# Designing an antibody against holo-[acyl-carrier-protein] synthase

The target is holo-[acyl-carrier-protein] synthase from Clostridia: MLIGADILDLERIKIIERKKSILCRLFTPLELESTVKLNYREKIITLGSMLAAKEAVAKALGTGFTDTIGTQDIQIIINENGERKIEFLNTAKSFADELGVTEAHLTIDTENKLVVALVALERGFFI

The starting antibody Fv, numbered sequentially along each chain, is: VH: QVQLQQSGPDVVRPGVSVKISCKGSGYTFTDNAIHWVKQSHAKSLEWIGVIYPSVDLIKYNQKFKGKAAITVDKSSSTAYLELARLTSEDSAIYYCASGDNNGPLDYWGQGTSVTVSS VL: DIVLTQSPATLSVTPGDSVSLSCRASQTIEDRLHWYQQKSHESPRLLIKYATELESGIPSRFSGSGSGTDFTLSINSVETEDFGMYFCQQTMLLPFTFGAGTKLELK

Predicted complex (target, then binder):
């Protein structure tokens, strides 16, 4: 079991949200498209939740964000029922497979101006 | 260079409708929202609504529901504002403006004057 | 609806004067306030976004300050090209709203 957590200040997201170039660097096109119809407060919370989740995943992988695994390589998907899921893309997919990751669990909580993300990655075999 | 070109002025009788066009160029049309703004004789500005073409998002100021209809033709990069059952109180300059659906209005069209006369 | 109250309604000045224009919101809008200039027979032009951020291409004599409910547009050493209408706009809650404007005119 690999575990990562992140706490994120939503005030940081308000600054990021105003700059399209920073948004496009930190978030995938699919993630950004999912936020277009949200009102301002919902958009800030959603972007913050996605970024906190990405950071928690990078910590659970043991790498953080590097030249090899960046924010574009970890995608947060919202299912039709509102459930948030982790999708490993590109180099992050290859690295997660090398670690034997079989399932990923994501929990996000928002309180006042903070977002907390907790990630647990299950592995298919024990060394 | 971003440009928003609006249709020319209209003088119309009460009770008819008018449709104003706003053609965008110099940017990817679907990357921004198009807002509509009314400027009346006292130079006051009123936000009418917004369309975000990429996801078919349309939001109206409740004051203009039943009066205004916002549409878009993506293939021609053109947004439209239709005003129904015109009265003298609808006489104003109407602007389109581009920006984020929750942000400032970065670029403005030249405005379209609508005059309702009996 | 969020009401934005601009004052003064008219401000008569001589070029070279420094001035401040006020915009007050009926409830907190954080920094979601934007300033526009409209010269005679022209469309509005974005000057300041998010209360304090100067739009690209706008002269540095313009500045914005404030947050929450009280906001100020400042013009340091007014030039003849600055005369016209100034509007504030909030984008915190729908419907987005504008102030009634301040007219900056030659004394």
């Amino acid at each position: 079991m690999l575990i990562g957590a992140d706490i994120l200040d939503l005030e940081r997201i308000k600054i990021i949200e105003r700059k399209k170039s920073i948004l496009c660097r930190l978030f995938t096109p699919l993630e950004l498209e999912s936020t277009v119809k949200l009102n301002y407060r919902e958009k800030i919370i959603t972007l913050g939740s996605m970024l906190a989740a990405k950071e928690a995943v990078a910590k659970a992988l043991g790498t953080g964000f590097t030249d090899t695994i960046g924010t574009q390589d970890i995608q947060i998907i919202i299912n039709e029922n509102g459930e948030r899921k982790i999708e490993f893309l590109n180099t992050a997919k290859s690295f997660a497979d090398e670690l034997g990751v079989t399932e990923a669990h994501l929990t996000i909580d928002t309180e006042n101006k903070l977002v907390v993300a907790l990630v647990a990655l299950e592995r298919g075999f024990f060394i | 260079q971003v440009q928003l070109q609006q249709s020319g002025p209209d003088v119309v009788r009460p009770g008819v409708s008018v449709k104003i066009s706003c053609k965008g160029s110099g940017y990817t049309f679907t990357d921004n929202a198009i807002h509509w703004v009314k400027q009346s004789h006292a130079k006051s500005l009123e936000w009418i609504g917004v369309i975000y073409p990429s996801v078919d998002l349309i939001k109206y100021n409740q004051k203009f529901k039943g009066k205004a209809a916002i549409t878009v033709d993506k293939s021609s990069s053109t947004a439209y504002l239709e005003l129904a059952r015109l009265t003298s109180e609808d006489s104003a300059i109407y602007y389109c403006a581009s920006g984020d659906n929750n942000g400032p209005l970065d670029y403005w069209g030249q405005g379209t004057s609508v005059t309702v006369s009996s | 609806d969020i009401v934005l109250t601009q004052s003064p309604a008219t401000l008569s000045v001589t070029p070279g004067d420094s001035v401040s224009l006020s915009c007050r919101a009926s409830q907190t809008i954080e920094d979601r306030l934007h300033w526009y200039q409209q010269k005679s027979h022209e469309s509005p032009r974005l000057l300041i976004k998010y209360a304090t951020e100067l739009e690209s291409g706008i002269p540095s004599r313009f500045s914005g300050s404030g947050s929450g409910t009280d906001f100020t547009l400042s013009i340091n050493s007014v030039e003849t090209e600055d005369f016209g209408m100034y509007f504030c706009q909030q984008t915190m809650l729908l419907p987005f709203t504008f102030g009634a404007g301040t007219k900056l005119e030659l004394k």

Every structure and outcome here is a computed prediction, and none has been tested by experiment.

## The heavy chain around target V36 and K37

Would heavy-chain N to K at position 101 loosen the antibody's grip? Yes, its predicted grip loosens. In CDR-H3, N101 hydrogen-bonds to the backbone of target V36, at the end of a helix. Lysine may be too long to make that bond, but the mutant has no reliable bound structure to confirm this. The starting design remains the parent, the best design so far and the base for the next mutant.

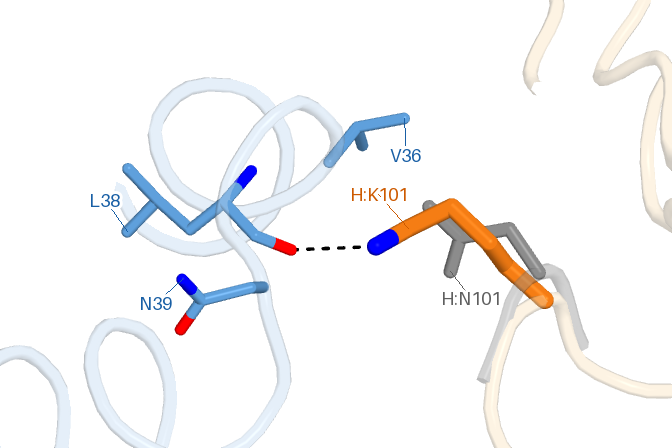
Heavy-chain N to K at position 101, with the old side chain in gray, the new one in orange, and target V36, L38 and N39 in blue. Only one of the repeated predictions is pictured each time, with dashes for its possible hydrogen bonds; a bond that most other predictions lack is treated as absent in the text.

Are heavy-chain L to F at position 57, heavy-chain N to Y at position 102 and light-chain R to Y at position 32 tolerated together? No, predicted affinity falls. In the parent, L57 rests on target K37, N102 bonds to the backbone of target L38, and R32 pairs with target E17 while lying against target Y40. Tyrosine cannot reproduce that salt bridge, but the mutant's placement is uncertain and no single replacement can be blamed. All three are dropped.

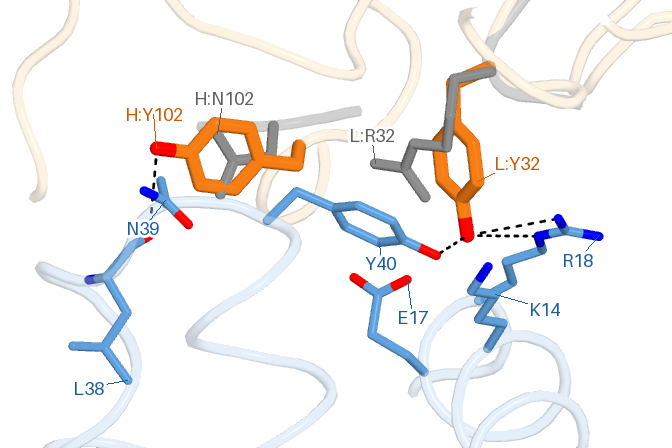
Light-chain R to Y at position 32 and heavy-chain N to Y at position 102, with target K14, E17, R18, L38, N39 and Y40.

Does heavy-chain L to G at position 57 increase binding, decrease it or leave it unchanged? Predicted binding increases. Leucine in CDR-H2 leans on target K37, whereas glycine only grazes target V36 and K37. Nearby, heavy-chain V55 gains contact with target E33, so removing the side chain may let the loop settle against the helix. This mutant becomes the parent.

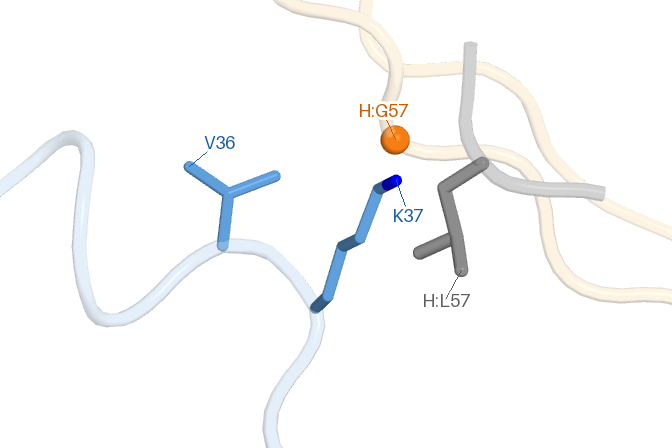
Heavy-chain L to G at position 57, with target V36 and K37.

Should we expect heavy-chain Y to W at position 52 to keep, gain or lose binding? It is predicted to keep it. Either aromatic ring sits against target V36, suggesting that tyrosine already covers this small hydrophobic side chain. A close approach between two negative charges, heavy-chain D100 and target E17, disappears without clear benefit. The parent keeps Y52.

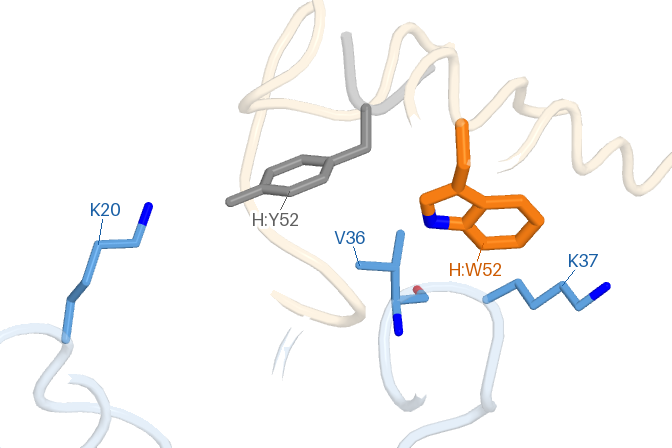
Heavy-chain Y to W at position 52, with target K20, V36 and K37.

## The target's K37–N39 loop and its flanking helices

Relative to the parent, would light-chain M to V at position 92 raise or lower binding? The prediction is that it raises it. Methionine in CDR-L3 contacts target Y40, while valine contacts both Y40 and R41. The backbone of light-chain T28 also gains a hydrogen bond to target R41, heavy-chain N102 meets target N39, and heavy-chain D100 no longer sits close to target E17. The shorter side chain may allow a closer fit in this parent, and V92 is carried forward.

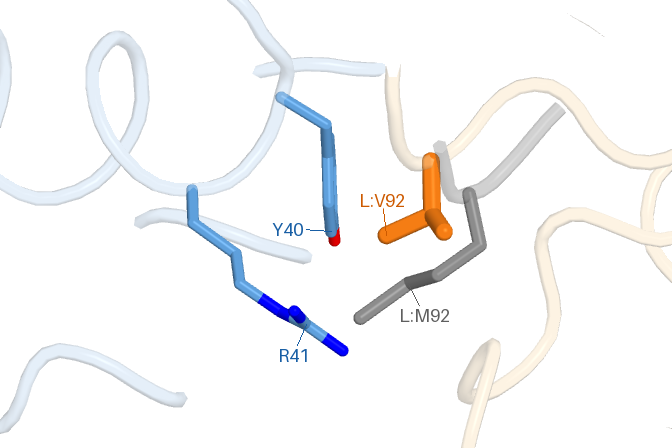
Light-chain M to V at position 92, with target Y40 and R41.

Is it true that, with heavy-chain V to S at position 55, the antibody no longer binds as well as the parent? True, its predicted binding is far weaker. Valine lies against target E33, V36 and K37. Serine keeps only E33, adding a hydrogen bond to it, and heavy-chain Y52 also loses target K37. The backbone of heavy-chain D31 gains a bond to target K20, but heavy-chain D100 is back near target E17. The new hydrogen bonds seem a poor trade for the lost packing, and V55 stays.

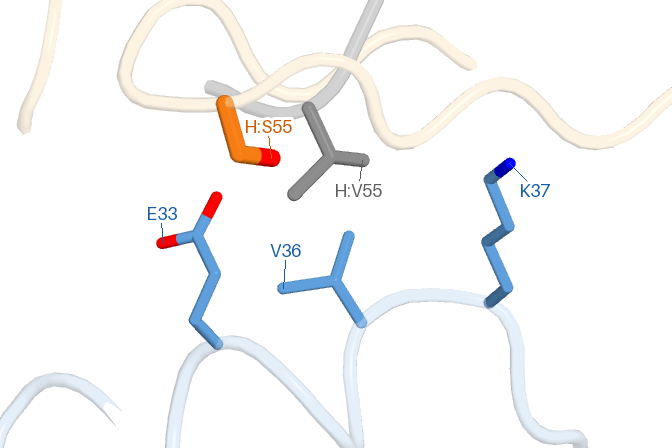
Heavy-chain V to S at position 55, with target E33, V36 and K37.

Would a mutant with heavy-chain N to H at position 102 lose grip on the target? Yes, its modelled grip loosens sharply. Histidine keeps asparagine's bond to the target L38 backbone and its packing against N39 and Y40, even adding a bond to the Y40 backbone. Heavy-chain D31 gains a bond to target K20 too. However, light-chain T28 and V92 both lose target R41, and heavy-chain Y52 loses target K37. In this parent, fitting the ring may shift the rest of the interface. The replacement is set aside.

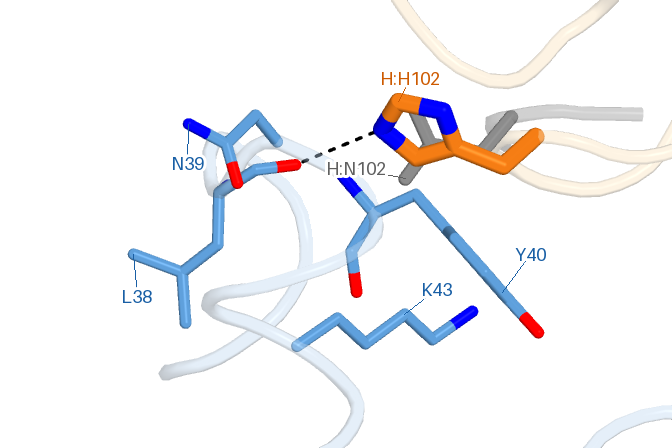
Heavy-chain N to H at position 102, with target L38, N39, Y40 and K43.

Can the heavy chain take V to Y at position 55, G to T at position 57 and N to H at position 102 without losing affinity? No, computed affinity drops. Y55 contacts target E33 and V36 but gives up K37, T57 rests on target V36 and K37, and H102 preserves asparagine's contacts. Heavy-chain D31 again reaches target K20. The losses seen with histidine alone recur, including both light-chain contacts with target R41, which may explain the drop. The parent is unchanged.

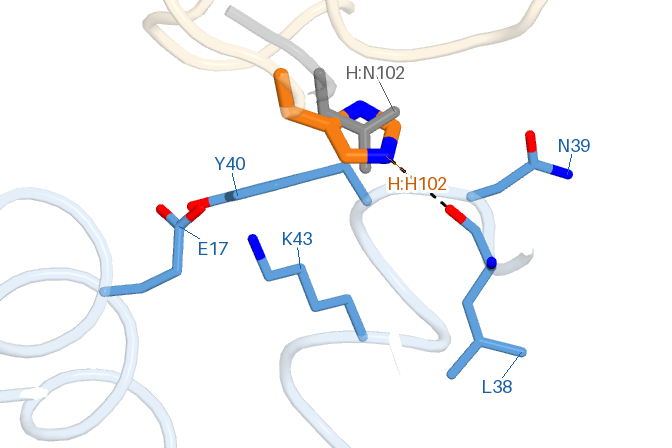
Heavy-chain N to H at position 102 within the triple mutant, with target E17, L38, N39, Y40 and K43.

Is binding increased, decreased or unchanged by light-chain L to Y at position 94? It is increased in the prediction. Leucine in CDR-L3 makes no consistent target contact. Tyrosine lies against target N39 and forms a backbone hydrogen bond with it, while light-chain V92 and target Y40 now bond backbone to backbone. This anchoring apparently outweighs the heavy chain's losses: V55 from target K37, N101 from target V36 and N102 from target N39. Y94 joins the parent.

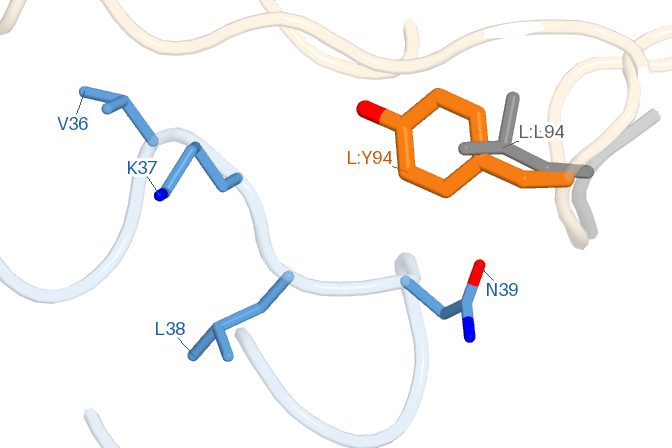
Light-chain L to Y at position 94, with target V36, K37, L38 and N39.

Is heavy-chain V to Y at position 55, on its own, likely to keep, gain or lose binding? It is expected to keep it. Both side chains cover target E33 and V36, which suggests that holding V36, as serine fails to do, matters more than exact shape. Light-chain Y94 gains target L38, while heavy-chain N102 loses its bond there and heavy-chain Y52 and K59 lose target K37. The parent retains valine.

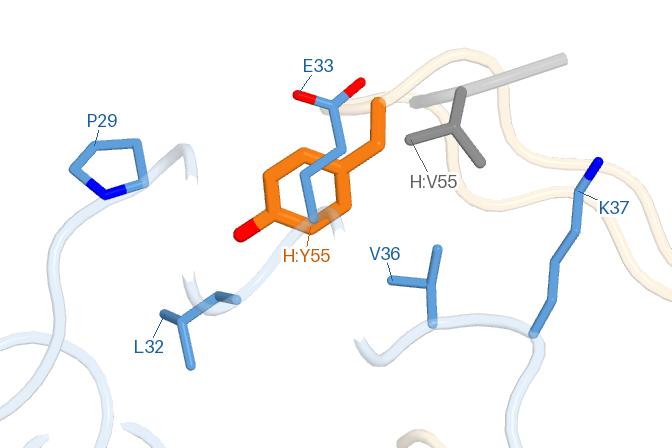
Heavy-chain V to Y at position 55, with target P29, L32, E33, V36 and K37.

Would reverting light-chain V to M at position 92 raise or lower binding? Neither, as predicted binding stays about the same. Methionine now contacts both target Y40 and R41 and keeps the backbone bond to Y40. Three polar links go at little apparent cost: heavy-chain D100 to target K20, light-chain T28 to target R41, and light-chain R32 to target Y40. With Y94 anchoring CDR-L3, the side chain here may matter less than before. V92 stays.

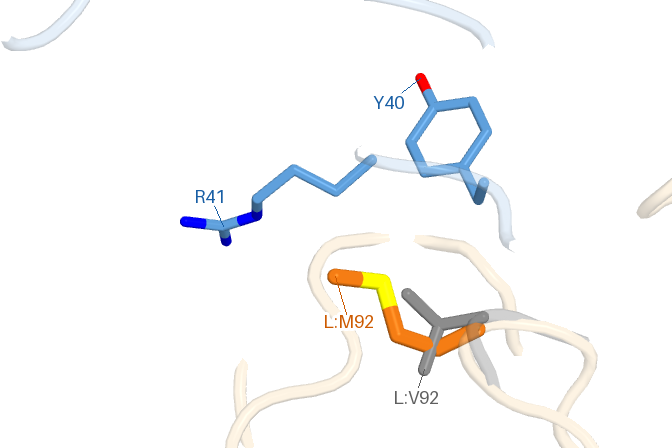
Light-chain V to M at position 92, with target Y40 and R41.

Is it true that heavy-chain V to Y at position 55, G to T at position 57 and N to H at position 102 together weaken the current parent? False, the mutant is predicted to bind better. Y55 extends beyond target E33 and V36 to L32, and T57 rests on target V36 and K37, where glycine offered little. H102 keeps the contacts with target L38 and Y40 and adds N39. Heavy-chain N101 bonds to target K43, and both it and light-chain Y94 bond to the target V36 backbone.

Heavy-chain Y52 again loses target K37, and light-chain T28 loses target R41. Yet the only sequence difference from the earlier triple mutant is light-chain Y94, which may steady the target loop enough for these larger residues to help. All three are carried forward, and the credit belongs to the combination.

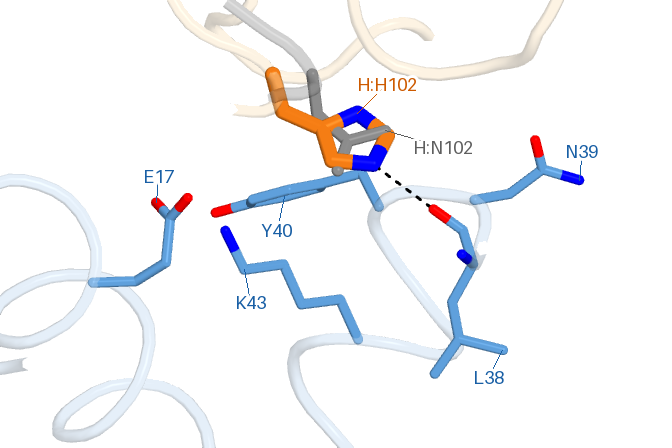
Heavy-chain N to H at position 102 within this triple mutant, with target E17, L38, N39, Y40 and K43.

## Around target K20 and the V36–N39 stretch

Would heavy-chain N to W at position 32 cost the antibody any grip? No, its predicted grip stays about the same. Asparagine in CDR-H1 only brushes target K20, while tryptophan lies against it. Covering a flexible lysine may be worth little, and the parent keeps N32.

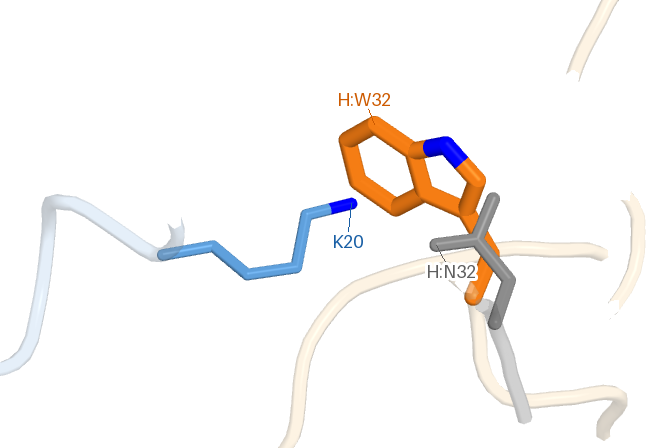
Heavy-chain N to W at position 32, with target K20.

Is light-chain Y to G at position 94 tolerated without loss of affinity? No, predicted affinity falls steeply. Tyrosine spans target K37, L38 and N39, with hydrogen bonds to V36 and N39, and glycine holds none of these. Heavy-chain N101 also loses its packing against target V36 and its bond to K43, suggesting that the ring supports CDR-H3 as well. Y94 is retained.

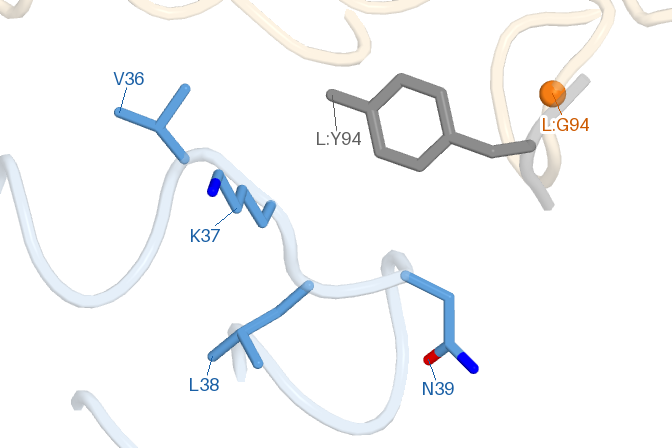
Light-chain Y to G at position 94, with target V36, K37, L38 and N39.

Does heavy-chain N to G at position 32 leave binding higher, lower or unchanged? Computed binding is essentially unchanged. Glycine, like asparagine, hardly reaches target K20. Since neither adding nor removing bulk matters, this position probably contributes little, and the parent stands.

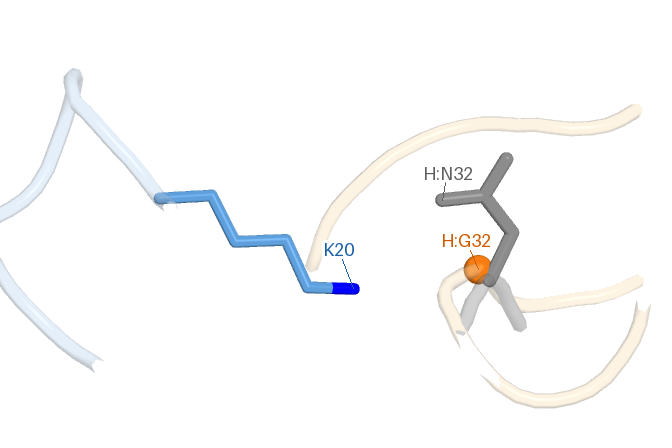
Heavy-chain N to G at position 32, with target K20.

Would heavy-chain K to H at position 59 keep, gain or lose binding? It is predicted to keep it. Both CDR-H2 residues only skim target K37, perhaps too lightly for the removal of a positive charge to matter. K59 stays.

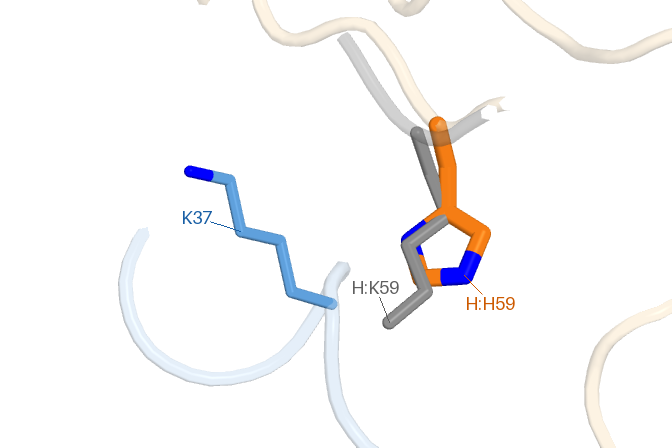
Heavy-chain K to H at position 59, with target K37.

Compared with the parent, does light-chain Y to T at position 94 raise or lower binding? It lowers predicted binding by a wide margin. Threonine has a hydroxyl but seems too short to reach the target, and makes no lasting contact. Heavy-chain N101 suffers the same losses as with glycine, and heavy-chain D100 loses its salt bridge to target K20. The parent keeps tyrosine.

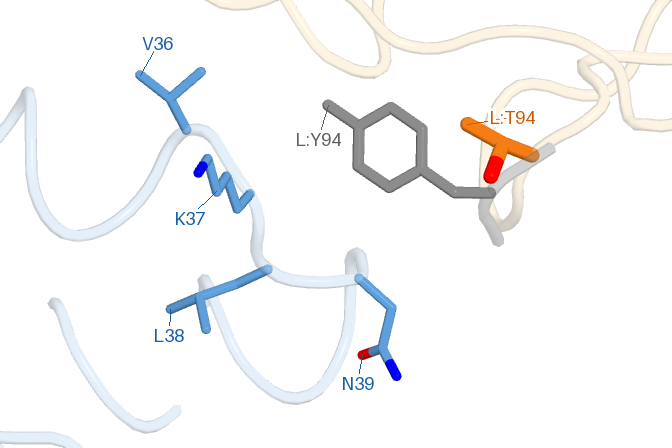
Light-chain Y to T at position 94, with target V36, K37, L38 and N39.

## The whole interface

The best design carries heavy-chain Y55, T57 and H102 with light-chain V92 and Y94. It is predicted to bind far better than the starting antibody, and its interface is modelled with confidence.

Its sequence is: VH: QVQLQQSGPDVVRPGVSVKISCKGSGYTFTDNAIHWVKQSHAKSLEWIGVIYPSYDTIKYNQKFKGKAAITVDKSSSTAYLELARLTSEDSAIYYCASGDNHGPLDYWGQGTSVTVSS VL: DIVLTQSPATLSVTPGDSVSLSCRASQTIEDRLHWYQQKSHESPRLLIKYATELESGIPSRFSGSGSGTDFTLSINSVETEDFGMYFCQQTVLYPFTFGAGTKLELK

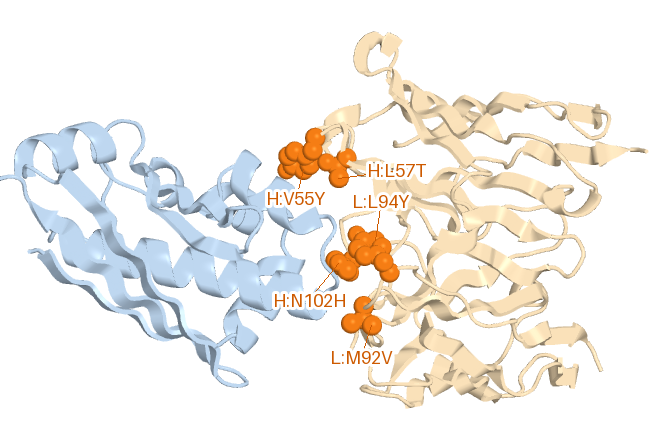
The final complex, with the target in pale blue, the antibody in pale orange and the side chains that differ from the start as orange spheres.

The predictions favor an antibody that holds target V36 through Y40 with both chains, combining packing with hydrogen bonds to the target's backbone. The clearest preference is tyrosine at light-chain position 94, which reaches the loop where leucine, threonine and glycine do not. Beside it, valine or methionine at light-chain position 92 serves against target Y40. Heavy-chain position 101 favors asparagine over lysine, while position 102 suits a backbone hydrogen-bond partner. Histidine there appears in an improved design only alongside light-chain Y94 and heavy-chain Y55 and T57.

Over target V36, the predictions favor an aromatic ring at heavy-chain position 52, valine or tyrosine at 55, and a small residue at 57. The final model also matches the target's charges, pairing light-chain E30 with K14, light-chain D31 and E53 with R18, light-chain R32 with E17, and heavy-chain D100 with K20, though no mutant isolates their value. Heavy-chain positions 32 and 59 appear to matter little.

The changes to avoid are small side chains at light-chain position 94, serine at heavy-chain position 55, and bulk in CDR-H3 that gains a local bond while costing the light chain its contacts.